# Design review: a minibinder for Yarrowia lipolytica TCTP

The target is the translationally-controlled tumor protein (TCTP) homolog from Yarrowia lipolytica.

Target sequence: MIIFKDVISNDEMCSDAFEPKVVDNVVYEVDCTMIQVAEGDVDIGANPSAEDAEEGVDSDVQTVNNVVHSFRLQSTGFDKKSYLTYLKGYMKSIKNYLAENKPEEVENFEKGAQAYAKKIVANFKDFDFYTGESMDPDGMVALLNYREDGTTPYLIFWKHGIKEEKI

The site is a helical surface that mixes nonpolar side chains with many lysines. The starting design against it is an 85-residue minibinder.

Starting sequence: SRRGMSRREAVEEAARELLRDAREVARFVYEYYRGPHSLEELFEGVLAYADVFTFPYELTRRELEEVVRLVGERIYRLDEELFRQ

Folding the sequences together gives this model.
């Protein structure tokens, strides 16, 4: 299994099990599914039974994005100005990382990230934003959008901000 | 910074790059404010755009403001042409 880690925070963002696809040579796009997870399996000592489930309590499940849940990605908020401020710092950090570690990728990152980021800001209200588990303010912020069918969520990770780790 | 480029050259090339995309910049600013906007808001929008999208030139704040000054009249005319009024 290959874990996709944020080069800045070292947070685990995704894995190959979720079949990330390279898009525009600058991001991974990952189609997601909505799953139900049980919330609050607390041991209250009550007499739980399958037949006597309390209305609403024993059926208290959350519908969550499978990738967000699996990697404990944290919802965060931006307005357009705060996102542009964040993005300037992030792009500089990734450029510096690439210049030191993958200098042949710097030009591809600059061109691809410019073009992709223009699309993000042009469609800004379509996106939700997620940090990694640590909520590192300098780390990657993944984006969530919906495919044109309106029902398929997908996550977007900056390819050049990912390091792959085989486990 | 770009290889072998003086600071003046970086400012001028960043400005040329924005002017090449001037219609896209004007559209960005119009959508950023979701419609009509003041001249002050236009300047702020162009600055916000340029601050991110000229990052390969590693401009200082002063250099960035010069870039916006160089392109502002053209973007203002396009904003009028495309979205007025």
């Amino acid at each position: 299994m290959i874990i996709f880690k944020d080069v800045i925070s070292n947070d685990e963002m995704c894995s190959d099990a979720f079949e990330p696809k390279v898009v525009d040579n600058v991001v991974y796009e990952v189609d997601c599914t909505m799953i139900q997870v049980a919330e609050g399996d607390v041991d209250i000592g009550a007499n739980p039974s399958a037949e006597d489930a309390e209305e609403g309590v024993d059926s208290d499940v959350q519908t969550v994005n499978n990738v967000v849940h699996s990697f404990r990605l944290q919802s965060t908020g931006f307005d357009k100005k705060s996102y542009l401020t964040y993005l300037k710092g992030y792009m500089k950090s990734i450029k510096n990382y690439l210049a030191e570690n993958k200098p042949e990728e710097v030009e591809n990152f600059e061109k691809g990230a410019q073009a992709y980021a223009k699309k993000i800001v042009a469609n800004f209200k379509d996106f939700d934003f997620y940090t990694g588990e640590s909520m590192d303010p300098d780390g990657m912020v993944a984006l969530l959008n919906y495919r044109e069918d309106g029902t398929t969520p997908y996550l977007i990770f900056w390819k050049h901000g990912i390091k792959e780790e085989k486990i | 910074s770009r290889r072998g480029m003086s600071r003046r050259e970086a400012v001028e090339e960043a400005a040329r790059e924005l002017l090449r995309d001037a219609r896209e910049v004007a559209r960005f600013v119009y959508e950023y404010y979701r419609g009509p906007h003041s001249l002050e808001e236009l300047f702020e929008g162009v600055l916000a755009y340029a601050d991110v999208f000229t990052f390969p030139y590693e401009l200082t704040r002063r250099e960035l403001e010069e870039v916006v000054r160089l392109v502002g009249e053209r973007i203002y005319r396009l904003d009028e042409e495309l979205f007025r009024q």

The target's nonpolar residues here include Leu84, Leu87, Met91, Phe109, Ala117 and Val121. Alongside them are Lys80, Lys81, Lys88, Lys92, Lys95 and Lys118, with Glu110 and Gln114. The binder meets this surface mainly through helices 1 and 2.

All structures and binding outcomes here come from computation, not measurement. Each trial edits the current lead, the best design so far, which at first is the starting design.

## Helix 2 against the target helices

In trial 1, with Y49R, the binder is expected to bind far less tightly. Binder Tyr49, on helix 2, only grazes target Lys118, and the arginine variant has no reliable pose. A positive charge may be unwelcome near so many lysines, or the aromatic ring may matter more than its one faint contact suggests.

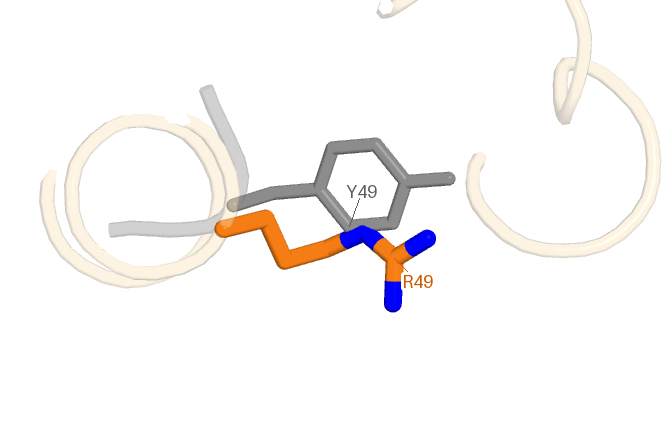
Y49R, with the old binder laid onto the new pose and no target residue near enough to draw; close-ups show old side chains in gray, new ones in orange and target residues in blue. Dashes in these pictures mark polar contacts in a single prediction; some don't hold up in repeat predictions, and the text doesn't count them.

In trial 2, grafting P56Q onto the current lead leaves its predicted grip about the same. Like the proline, binder Gln56 rests against target Glu110, and it adds a hydrogen bond to target Gln114. Other contacts shift, with binder Phe28 leaving target Val121, and the new bond brings no net benefit. The edit is not kept.

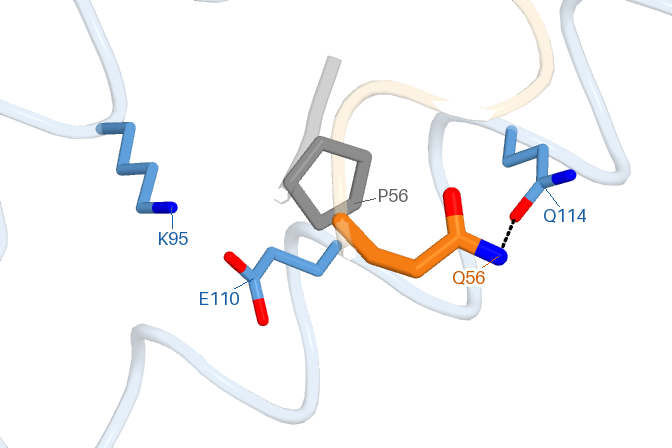
P56Q, with target Lys95, Glu110 and Gln114.

In trial 3, V52L with F53H is predicted to be roughly neutral for binding. The binder takes a different pose. Its Leu52 keeps the valine's contact with target Leu84 and takes over target Ala117, Lys118 and Val121 from binder Phe53, while the new His53 hydrogen-bonds to target Gln114 and Lys118. One edit may compensate for the other, but neither is carried forward.

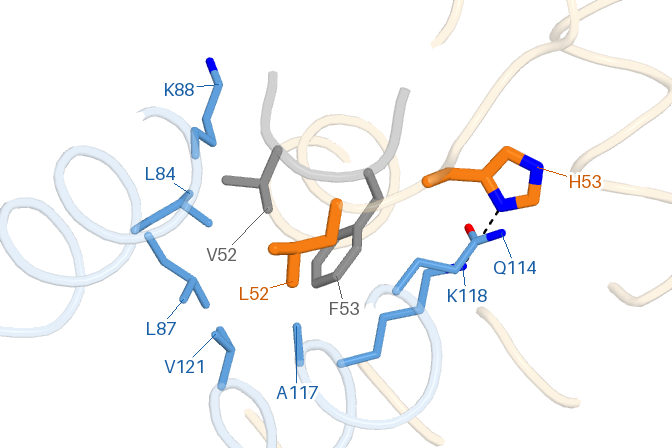
V52L and F53H, with target residues including Leu84, Gln114, Ala117, Lys118 and Val121.

## The Lys80 edge and the aromatic contacts

Trial 4 evaluates E31I, and this binder is predicted to bind more weakly than the current lead. Binder Glu31, on helix 1, lightly brushes target Lys80 and Ala122, whereas the isoleucine variant cannot be placed with confidence. An acid plausibly suits the neighborhood of that lysine better than a hydrocarbon does.

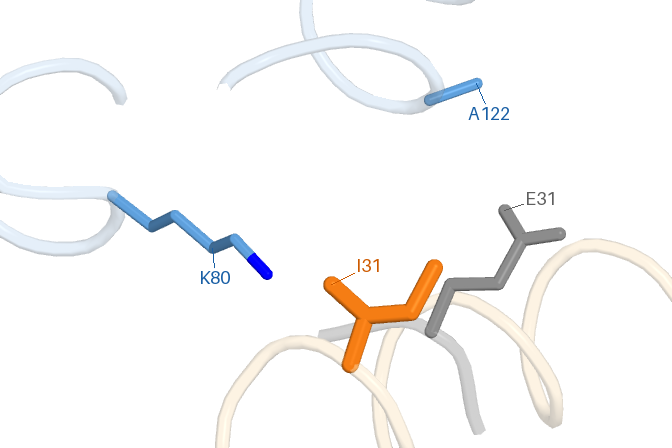
E31I, with target Lys80 and Ala122.

In trial 5, with Y32R, the binder is expected to bind less tightly. Binder Tyr32 lies against target Lys80 and Lys81, whose long carbon stems offer a ring some nonpolar surface. Arginine retains only the Lys81 contact and brings its own positive charge close to that lysine. Repulsion and lost packing probably both contribute.

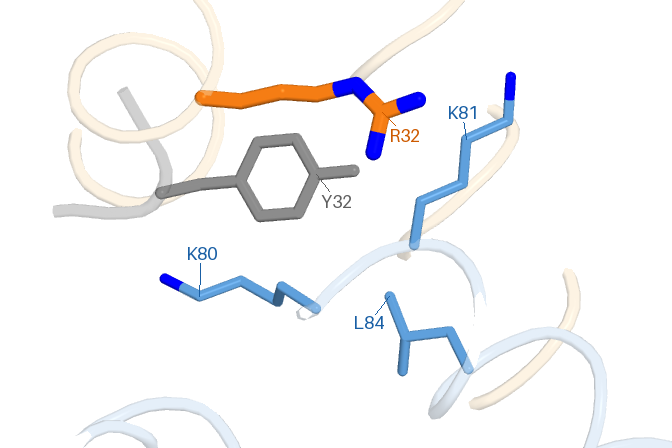
Y32R, with target Lys80, Lys81 and Leu84.

In trial 6, grafting F28E and F55T onto the current lead loosens its modelled grip. Binder Phe28, on helix 1, covers target Lys80, Leu84 and Val121, while binder Phe55, on helix 2, covers target Met91, Phe109 and Glu110. With both rings replaced by smaller, polar groups, no dependable pose emerges. Lost nonpolar packing is the likely cause, though the two edits cannot be judged separately.

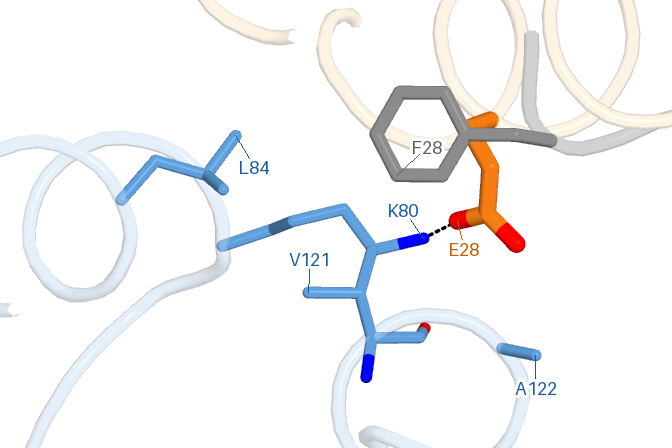
F28E, with target Lys80, Leu84, Val121 and Ala122.

## The patch around target Leu84

In trial 7, E44D with V52L is predicted to be unfavorable for binding. Binder position 44, on helix 2, makes no lasting target contact as either acid. Binder Leu52 reaches beyond target Leu84 to Leu87 and Lys88, while binder Phe28 loses target Lys80. Leucine again touches more of the target than valine without the design improving, but neither pairing isolates its effect.

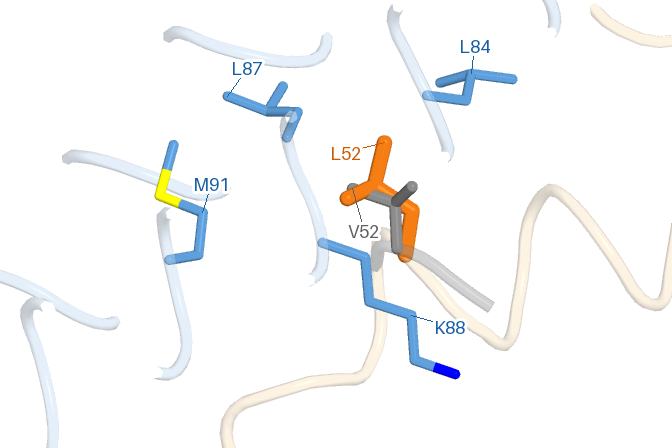
V52L, with target Leu84, Leu87, Lys88 and Met91.

Trial 8 evaluates V52Q, and this binder is computed to bind far more weakly than the current lead. Binder Val52 sits against target Leu84, and the glutamine variant has no trustworthy pose. A polar amide is probably costly to bury against a leucine side chain, which offers it no hydrogen bonds.

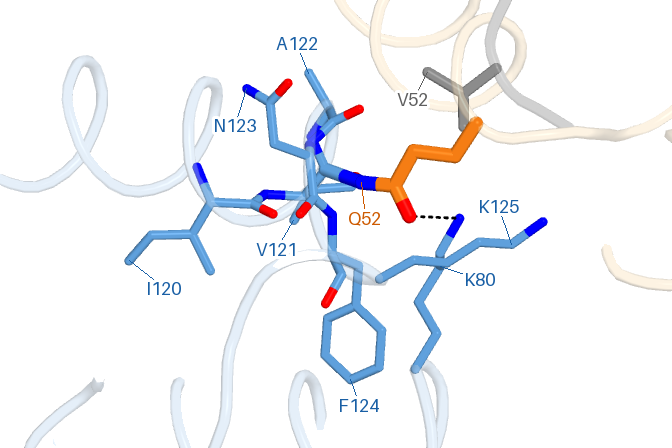
V52Q, with the old binder laid onto the new pose and target residues including Lys80, Val121 and Phe124.

In trial 9, with V52W, the binder is expected to bind less tightly. Tryptophan is largely nonpolar, yet putting it in place of the valine beside target Leu84 also leaves the pose uncertain. Together, the variants suggest that binder position 52 needs a side chain that is both nonpolar and compact.

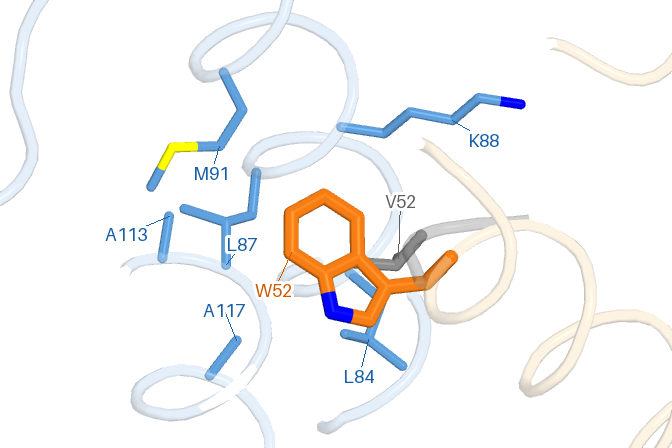
V52W, with target residues including Leu84, Leu87, Met91 and Ala117.

## Around target Gln114 and Lys118

In trial 10, grafting E17L onto the current lead leaves its predicted grip essentially unchanged. Binder position 17, on helix 1, only skims target Gln114 as either glutamate or leucine, which may explain the tolerance. Nearby, target Lys118 gains a salt bridge with binder Glu24 but also a like-charged neighbor in binder Arg20. The starting design remains the current lead.

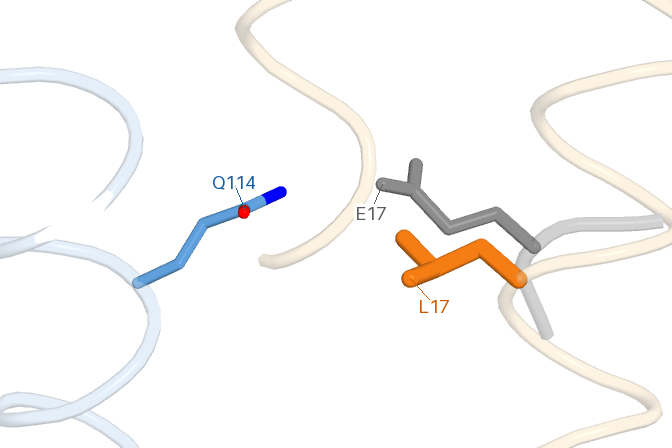
E17L, with target Gln114.

In trial 11, D21A is predicted to be slightly unfavorable for binding. Binder Asp21, on helix 1, forms a salt bridge with target Lys118, whereas alanine makes no persistent contact. Binder Glu24 pairs with the lysine instead, which may soften the loss.

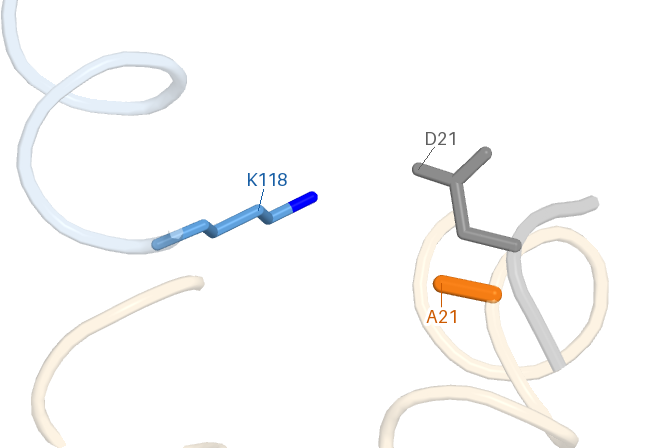
D21A, with target Lys118.

Trial 12 evaluates F53M, and this binder is predicted to bind more strongly than the current lead. Binder Met53 keeps the phenylalanine's backbone hydrogen bond to target Gln114 and its packing against target Ala117, Lys118 and Val121. Binder Phe55 also gains target Ala113. Since position 53 keeps the same partners, the flexible methionine may simply fit them better than a rigid ring. F53M is carried forward.

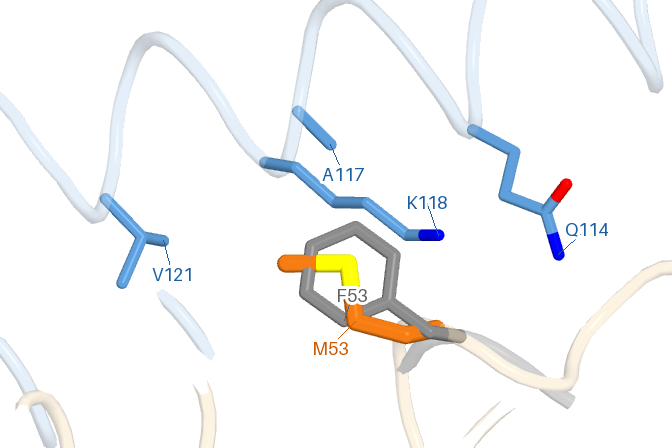
F53M, with target Gln114, Ala117, Lys118 and Val121.

## The supporting helices and the Lys88 contact

In trial 13, with A50I, the binder is expected to bind slightly more tightly. Binder position 50, on helix 2, has no stable target contact before or after. Its neighbors change, however: Tyr49 gains target Leu84 and Val121, Phe55 trades target Ala113 and Gln114 for Lys88, and Met53 loses target Val121. The larger side chain may act indirectly by adjusting how the helix sits. A50I joins F53M in the current lead.

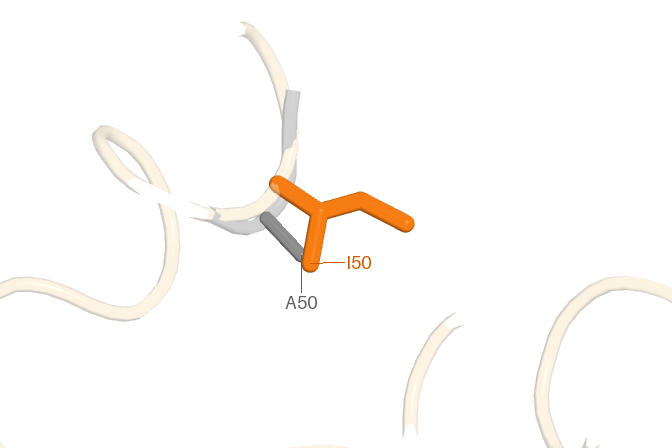
A50I, with no target residue near enough to draw.

In trial 14, grafting L42Q and D79L onto the current lead slightly improves its predicted grip. Binder positions 42, on helix 2, and 79, on helix 3, make no sustained contact with the target in either form. The contacts do not explain the gain, and neither edit can be credited alone. Both are kept.

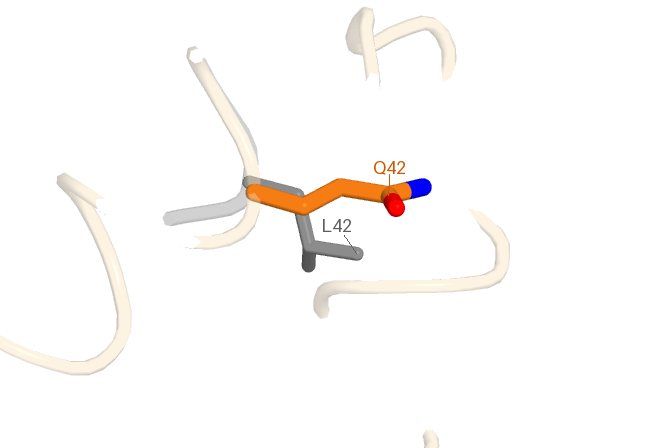
L42Q, with no target residue near enough to draw.

In trial 15, D51E is predicted to be unfavorable for binding. Binder Asp51, on helix 2, lies against target Lys88 and forms a salt bridge with it. Glutamate keeps both interactions and adds a bridge to target Lys92. However, binder Phe28 and Tyr49 lose target Val121, and binder Met53 loses target Ala117. The longer acid may gain its extra ion pair at the expense of nonpolar packing, and the edit is dropped.

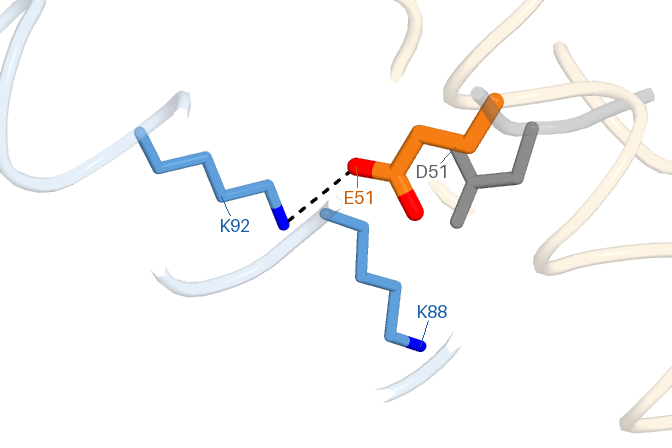
D51E, with target Lys88 and Lys92.

## The interface as a whole

The best design is that of trial 14, carrying L42Q, A50I, F53M and D79L. It is predicted to bind far better than the starting design, although confidence in its modelled interface is only moderate.

Final sequence: SRRGMSRREAVEEAARELLRDAREVARFVYEYYRGPHSLEEQFEGVLAYIDVMTFPYELTRRELEEVVRLVGERIYRLLEELFRQ

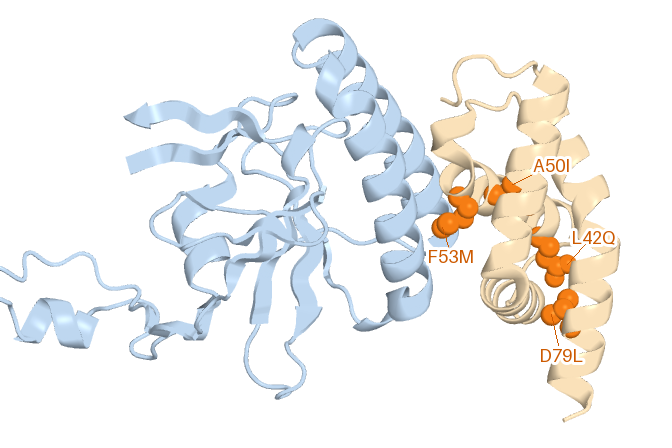
The final complex, with the target in pale blue, the binder in pale orange and the side chains that differ from the start as orange spheres.

The predictions favor a closely fitted nonpolar center. Binder Phe28 and Tyr49 cover target Leu84 and Val121, and binder Phe55 lies on target Met91 and nearby lysines. Compact valine is preferred at binder position 52, and methionine over phenylalanine at 53. Small gains can also come from residues without direct contact, such as binder Ile50.

Around that center, the predictions favor acids facing the target's lysines: binder Asp21 at Lys118, Glu31 at Lys80 and the short Asp51 at Lys88. Binder Glu58 pairs with target Lys95 but is untested. Tyrosine suits binder position 32, while positions 17 and 56 tolerate the substitutions tried.

The predictions disfavor arginine at binder positions 32 and 49, a polar or very bulky residue at 52, and polar replacements for Phe28 and Phe55 together. They also caution against adding a hydrogen bond or salt bridge where it costs nonpolar packing.